# Nanobody variants against an archaeal Roadblock/LAMTOR2 protein

The target was a Roadblock/LAMTOR2 domain-containing protein from Archaea, possibly one domain of a longer chain. Its binding site combined two helical stretches with neighbouring loops and strand residues. The binder was a 116-residue nanobody (VHH), numbered sequentially rather than by an antibody scheme.

Target sequence: METKSEKLLSELKKLANVGGIEGSAVVARNGLIIASDLPRDVDERRLGAMSATMMGAVETAAITLNKGTIKRVTAEIEKAILVAMGAGKKAVLVVSASPDANLGMLMVEMEERVKNIMEILGV

Starting binder sequence: QLQLVESGGGLVQAGGSLRLSCTASGSTYIMGWFRQGPGKEREFVAYIYLDDGKTYYADSVKGRFTISRDNAKNTLYLQMNSLKSEDTAVYYCAAFRGDRPSSPVWGKGTRVTVSS

Predicted structure:
């Protein structure tokens, strides 16, 4: 029987099958990494902390604007696209992808991974 | 070497149907269909996980297109119903192996033209 950590890593490995995915992580809302599939040269602790902060800030902005709940956060960087989705109240799924990644496929895949992550975490 | 060969494209009237095929010469983990219309970027259509058979679709084709596979023939299908002029494109079969970064293997494409 797989542990929760093993199940979460399996979900992250499925993301790697989508073309252009460079890495991914499941991050607690307090910034701690719950599971990761990131390149060795990425500072996981900093990415986790900043991703959780970013998600919280954008969620607060959405409430302030009275425009509903956040669906996702997408940031375009010169050499990457960063996408974050809430995985319930306790976690965030963060993906780093090349600019050439197909966003339509990526977003459909991320939605499925989030559903499974929420189930594994019991939320 | 993984190779993908598409077939089944052609000219069809709006409201009609076509079935595309893609035969793979090796093992893959995800297979899918993409399309590129005139003057547009290549867009996602549908994909299927080969291990459990789960399928996923772009919103623009949901309810009209069905992706499936025949494991014995290592063949991927796309059944396209209720075709619209907007579906006119070159359709590409793609296979994903999960290496990081994953780089899909592409077929050469098959042209679908939907006349109004």
């Amino acid at each position: 029987m797989e542990t929760k950590s093993e199940k979460l890593l399996s979900e992250l490995k499925k993301l790697a099958n989508v073309g252009g995915i460079e890495g991914s992580a499941v991050v607690a809302r307090n910034g701690l990494i719950i599971a990761s599939d990131l390149p060795r040269d990425v500072d996981e602790r900093r990415l986790g902390a900043m991703s959780a902060t970013m998600m919280g800030a954008v969620e607060t902005a959405a409430i302030t604007l009275n425009k509903g709940t956040i669906k996702r956060v997408t940031a375009e960087i010169e050499k990457a696209i960063l996408v974050a989705m809430g995985a319930g109240k306790k976690a965030v799924l963060v993906v780093s992808a090349s600019p050439d990644a197909n966003l339509g496929m990526l977003m459909v895949e991320m939605e499925e991974r989030v559903k499974n992550i929420m189930e594994i975490l019991g939320v | 070497q993984l190779q993908l060969v598409e077939s089944g494209g052609g000219l069809v009237q709006a409201g009609g149907s076509l079935r595309l095929s893609c035969t793979a010469s090796g093992s893959t983990y995800i297979m899918g269909w993409f399309r590129q219309g005139p003057g547009k970027e290549r867009e996602f259509v549908a994909y299927i996980y080969l291990d459990d058979g789960k399928t996923y679709y772009a919103d623009s084709v949901k309810g009209r297109f069905t992706i499936s596979r025949d494991n014995a023939k290592n063949t991927l299908y796309l059944q396209m119903n209720s075709l619209k002029s907007e579906d006119t494109a070159v359709y590409y079969c793609a296979a994903f192996r999960g290496d990081r970064p994953s780089s899909p293997v592409w077929g050469k494409g098959t042209r679908v033209t939907v006349s109004s």

In the starting design, binder aromatics covered the target's hydrophobic V18, M105 and V108, while the binder loop around position 100 reached target G20, E22 and D37. Structures and outcomes were computed rather than measured, with every effect resting on how a structure prediction model rated the interface.

## 1. S to P at position 102

Mutating S to P at position 102 drew a prediction of much weaker binding than the starting design. Binder S102 had rested against target N17 and hydrogen-bonded to the backbones of N17 and G20. The candidate could not be placed reliably. Proline lacks both a hydroxyl and a backbone NH, so it probably could not sustain that bonding.

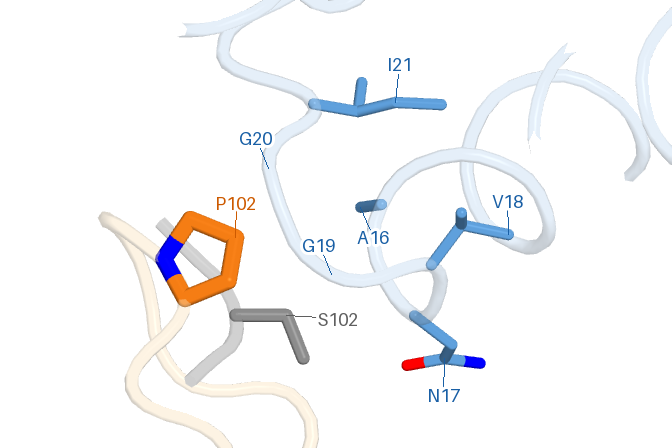
S to P at position 102 near target N17, G19 and G20, with the old side chain gray, the new one orange and target residues blue. Here and below, any dashes link polar atoms that lie close in one sampled model; some don't hold up in repeat predictions, and the text doesn't count them.

## 2. Y to W at position 47

After Y to W at position 47, the modelled interface was plausibly far less stable. Binder Y47 had lain against target M105 and V108 while hydrogen-bonding to E109. Tryptophan is bulkier and lacks the hydroxyl, either of which may have mattered, though the candidate's binding geometry was uncertain.

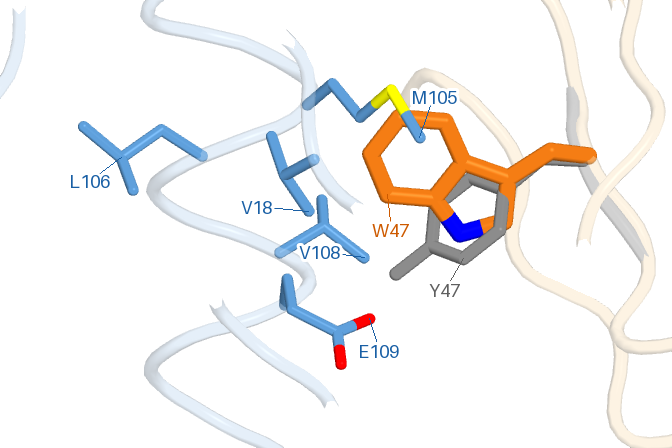
Y to W at position 47, overlaid on the earlier pose, with target M105, V108 and E109.

## 3. F to T at position 96

When F to T at position 96 was introduced, the predicted complex was weaker. Binder F96 had spanned target V18, G19 and M105. No dependable arrangement emerged for the candidate, but small, polar threonine would be expected to cover this nonpolar patch poorly.

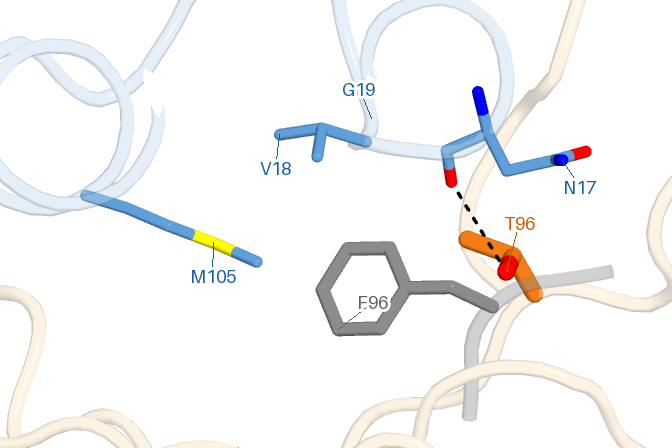
F to T at position 96, with target V18, G19 and M105.

## 4. R to K at position 100

Given R to K at position 100, the model expected diminished binding. Binder R100 had formed a salt bridge with target D37 and hydrogen bonds to the backbones of E22 and D37, despite the target's positive K13 nearby. Lysine's contacts were unresolved. Since it kept the charge, arginine's reach and branched hydrogen-bonding tip probably mattered too.

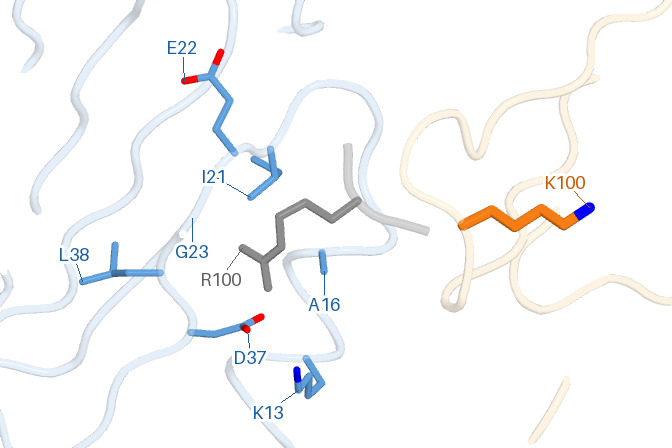
R to K at position 100, overlaid on the earlier pose, with target K13, E22 and D37.

## 5. Y to V at position 47 and P to A at position 104

Y to V at position 47 with P to A at position 104 probably left the binder holding much less tightly, by the model's estimate. Valine removed the ring and hydroxyl that had met target M105, V108 and E109. Binder P104 had only grazed target G19, though it may have stiffened its own loop. The candidate had no reliable placement, and the two effects could not be separated.

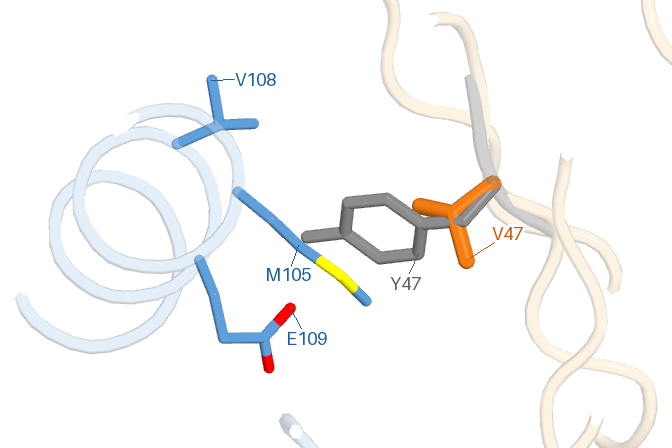
Y to V at position 47, overlaid on the earlier pose, with target M105, V108 and E109.

## 6. Y to D at position 49

Put simply, Y to D at position 49 was predicted to make the binder stick far less tightly. Binder Y49 had leaned on target E109 and hydrogen-bonded to it. The new geometry was uncertain, but aspartate would bring a negative charge toward that glutamate, making repulsion a likely contributor.

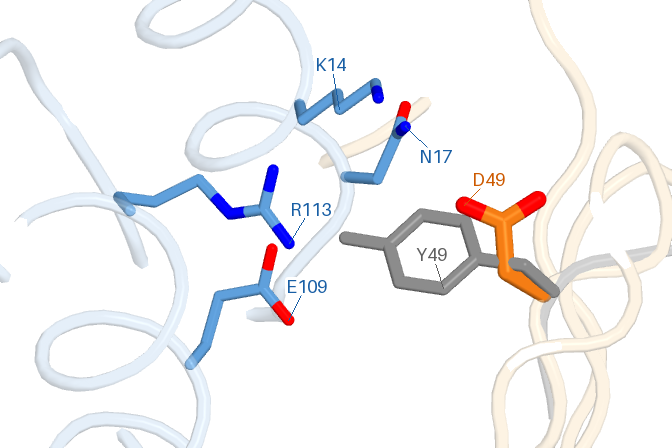
Y to D at position 49, overlaid on the earlier pose, with target K14, E109 and R113.

## 7. Y to R at position 29

For Y to R at position 29, the prediction was improved binding relative to the starting design. Both side chains lay against target N17, and elsewhere binder P101 gained contact with target G20. A small loop adjustment may have helped, but the contacts at position 29 did not explain the gain. This candidate became the best design so far, and R29 was carried forward.

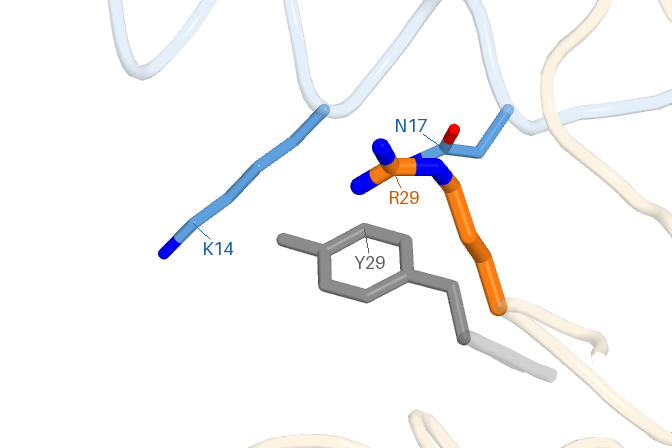
Y to R at position 29, with target K14 and N17.

## 8. G to L at position 98

The computed interface after G to L at position 98 was plausibly much less stable than in the best design so far. Binder G98 had only brushed target A16 and N17, and the model found no convincing placement with leucine. The loop may have lacked room for a side chain, or needed a backbone shape that favors glycine.

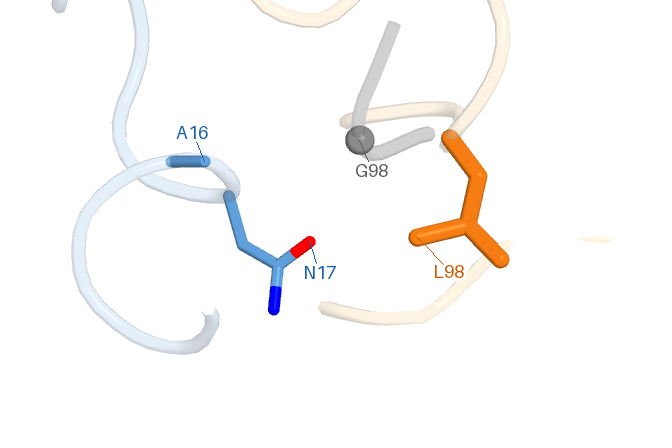
G to L at position 98, overlaid on the earlier pose, with target A16 and N17.

## 9. R to P at position 100

With R to P at position 100, the modelled complex was far weaker. Binder R100 had rested on target E22, bonded to the target backbone and paired with D37. Proline offers neither charge nor hydrogen-bond donors and may also have distorted the loop, although its position could not be established.

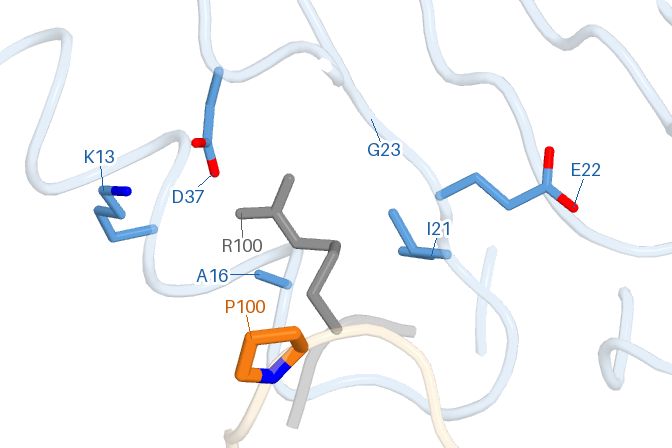
R to P at position 100, overlaid on the earlier pose, with target E22 and D37.

## 10. D to G at position 99 and P to G at position 101

Given D to G at position 99 and P to G at position 101, the model expected improved binding. Binder D99 had skimmed target A16, and G99 skimmed both A16 and N17. Binder P101 had sat against target G20, whereas G101 made a backbone-to-backbone hydrogen bond with target I21.

Elsewhere, binder F34 gained contact with target M105. Binder R100 settled against target D37 and P39, losing its bond to the D37 backbone but escaping the like charge of K13. A more flexible loop may have fitted more closely, though neither mutation was tested alone. Both were carried forward with R29.

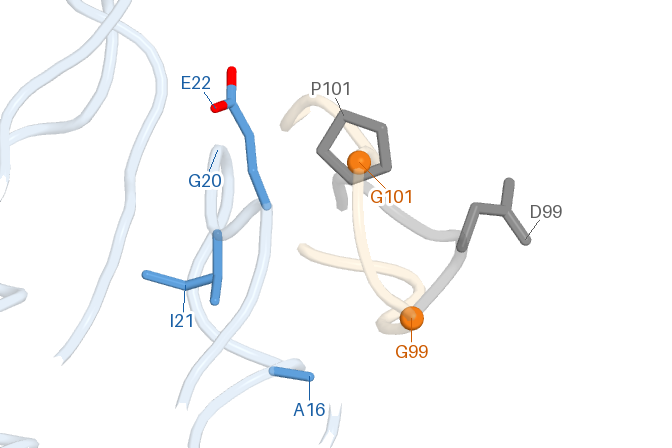
D to G at position 99 and P to G at position 101, with target A16, G20 and I21.

## 11. I to D at position 30 and F to Y at position 96

I to D at position 30 with F to Y at position 96 was predicted to weaken binding greatly relative to the best design so far. Binder I30 had contacted target N17, and binder F96 had covered target G19 and M105. Both mutations added polar groups that may have been costly to bury. No trustworthy arrangement emerged, and neither mutation could be singled out.

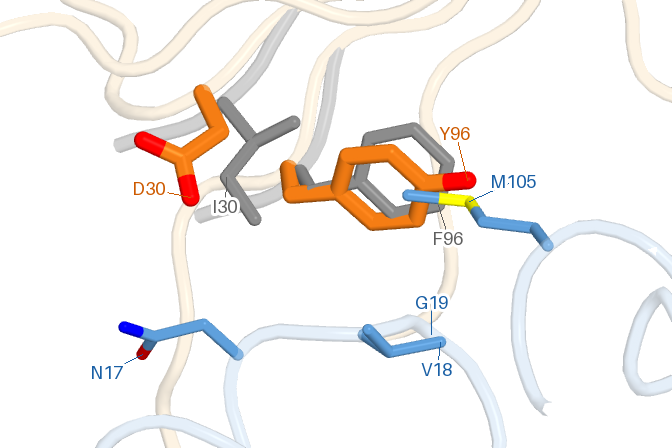
I to D at position 30 and F to Y at position 96, overlaid on the earlier pose, with target N17, G19 and M105.

## 12. G to D at position 98

After G to D at position 98, the predicted interface was plausibly far less stable. Binder G98 had lightly touched target A16 and N17, while D98 grazed only N17, and binder R100 gained a hydrogen bond to the backbone of target L38. These shifts did not explain the loss. Together with the leucine result, it suggested a need for glycine's small size or flexibility.

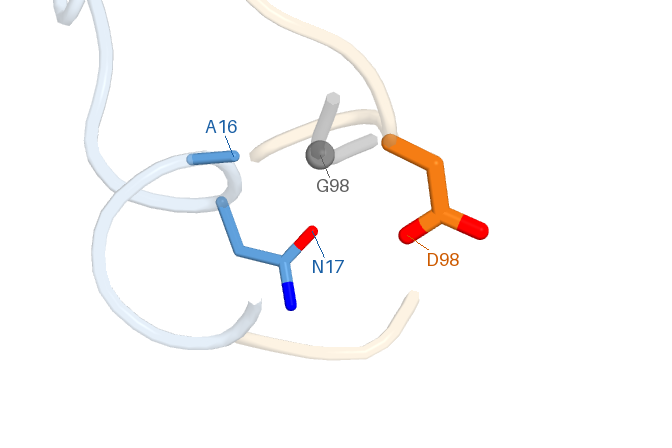
G to D at position 98, with target A16 and N17.

## 13. Y to N at position 47

When Y to N at position 47 was introduced, the computed complex was much weaker, and its geometry was unclear. Asparagine can hydrogen-bond, but was probably too short and polar to cover target M105 and V108 while reaching E109. Tyrosine seemed to offer a combination of shape and bonding that the replacements lacked.

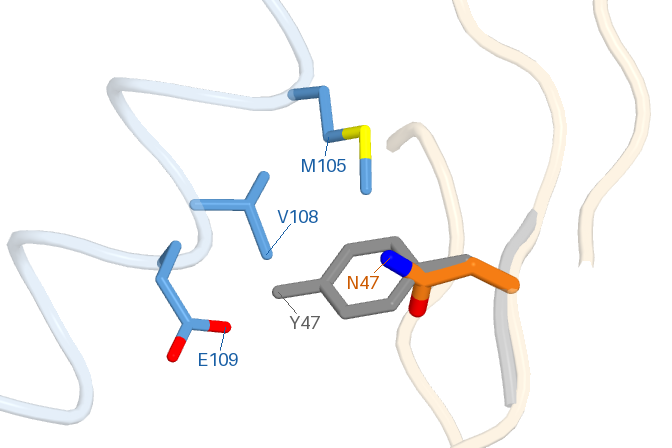
Y to N at position 47, overlaid on the earlier pose, with target M105, V108 and E109.

## 14. Y to N at position 49 and S to T at position 102

Given Y to N at position 49 and S to T at position 102, the model expected sharply diminished binding. Binder Y49 had hydrogen-bonded to target E109 and the K14 backbone, and binder S102 had paired backbones with target G20. Asparagine may have fallen short, or branched threonine may have crowded the loop. With the mutations combined and the placement unreliable, the cause stayed open.

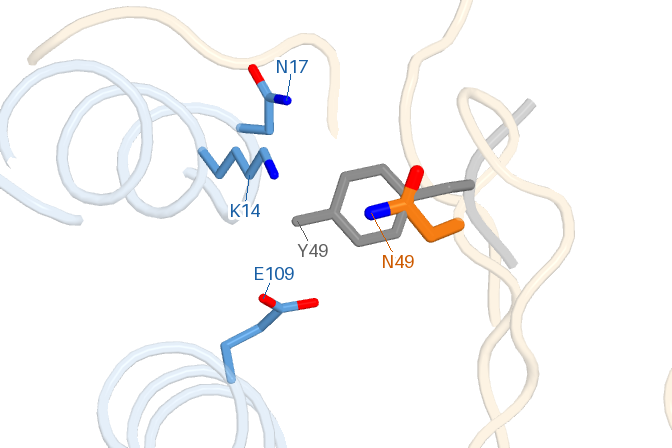
Y to N at position 49, with target K14, N17 and E109.

## 15. R to A at position 29 and S to P at position 102

According to the prediction, R to A at position 29 with S to P at position 102 probably left binding far looser. Binder R29 had only slight contact with target N17 in the best design so far, as did A29 here. Binder P102 merely brushed target G19 and G20, losing serine's backbone hydrogen bond to G20. That fitted proline's effect alone in candidate 1, though alanine may have contributed.

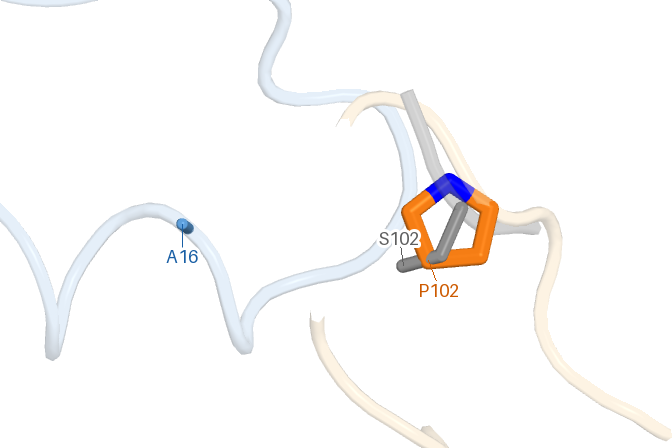
S to P at position 102, with target A16.

## 16. R to S at position 100

In short, R to S at position 100 made the modelled binder stick much less tightly. Binder R100 had stretched along target E22, D37 and P39, forming a salt bridge with D37. The candidate could not be positioned with confidence, but short, neutral serine was unlikely to replace either the surface contact or the charge pairing.

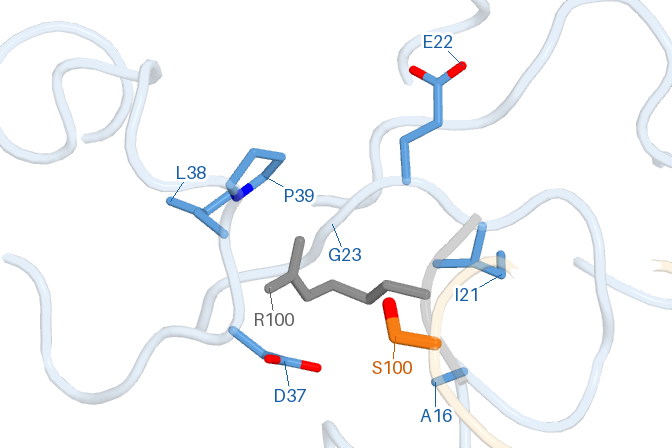
R to S at position 100, overlaid on the earlier pose, with target E22, D37 and P39.

## 17. Y to R at position 49

Y to R at position 49 probably left the binder holding far more tightly, as the model judged it. Binder R49 kept tyrosine's hydrogen bond to the target K14 backbone, lay against K14, and replaced the neutral contact with target E109 with a salt bridge. The backbone of binder G99 also gained a hydrogen bond to target N17.

Pairing with E109 apparently outweighed the target's positive R113 nearby, consistent with the loss predicted for aspartate here. The mutation was kept.

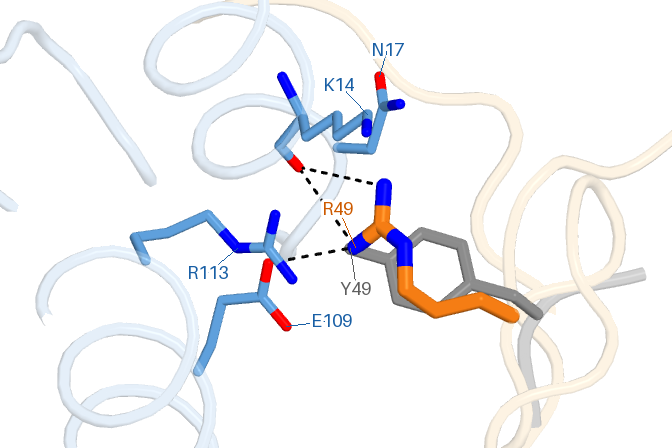
Y to R at position 49, with target K14, E109 and R113.

## The resulting design

Candidate 17 was the best overall, with far better predicted binding than the start. It carried Y to R at positions 29 and 49, D to G at position 99 and P to G at position 101, and its interface was modelled with confidence.

Final binder sequence: QLQLVESGGGLVQAGGSLRLSCTASGSTRIMGWFRQGPGKEREFVAYIRLDDGKTYYADSVKGRFTISRDNAKNTLYLQMNSLKSEDTAVYYCAAFRGGRGSSPVWGKGTRVTVSS

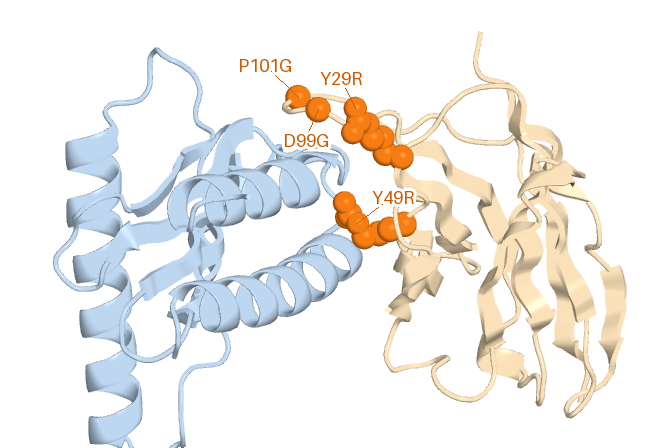
The whole final complex, with the target pale blue, the binder pale orange and side chains that differ from the start as orange spheres.

## What this target wanted from a binder

The predictions favored aromatic cover over target V18, M105 and V108, with phenylalanine at binder position 96 and tyrosine at 47, whose hydroxyl also reached target E109. Binder F34, F44 and Y56 extended that cover and binder K54 paired with target E112, though none of these was varied.

Around this core, they favored arginine at binder positions 49 and 100, facing target E109 and D37 respectively, and at 29 for less clear reasons. In the binder loop, they favored glycine at 98, the glycine pair at 99 and 101, and serine at 102, a combination that bonded through its backbone to target N17, G20 and I21.

The predictions disfavored replacing binder Y47 or R100, even with similar residues, as well as threonine at 96, aspartate at 49, leucine or aspartate at 98, and proline at 102.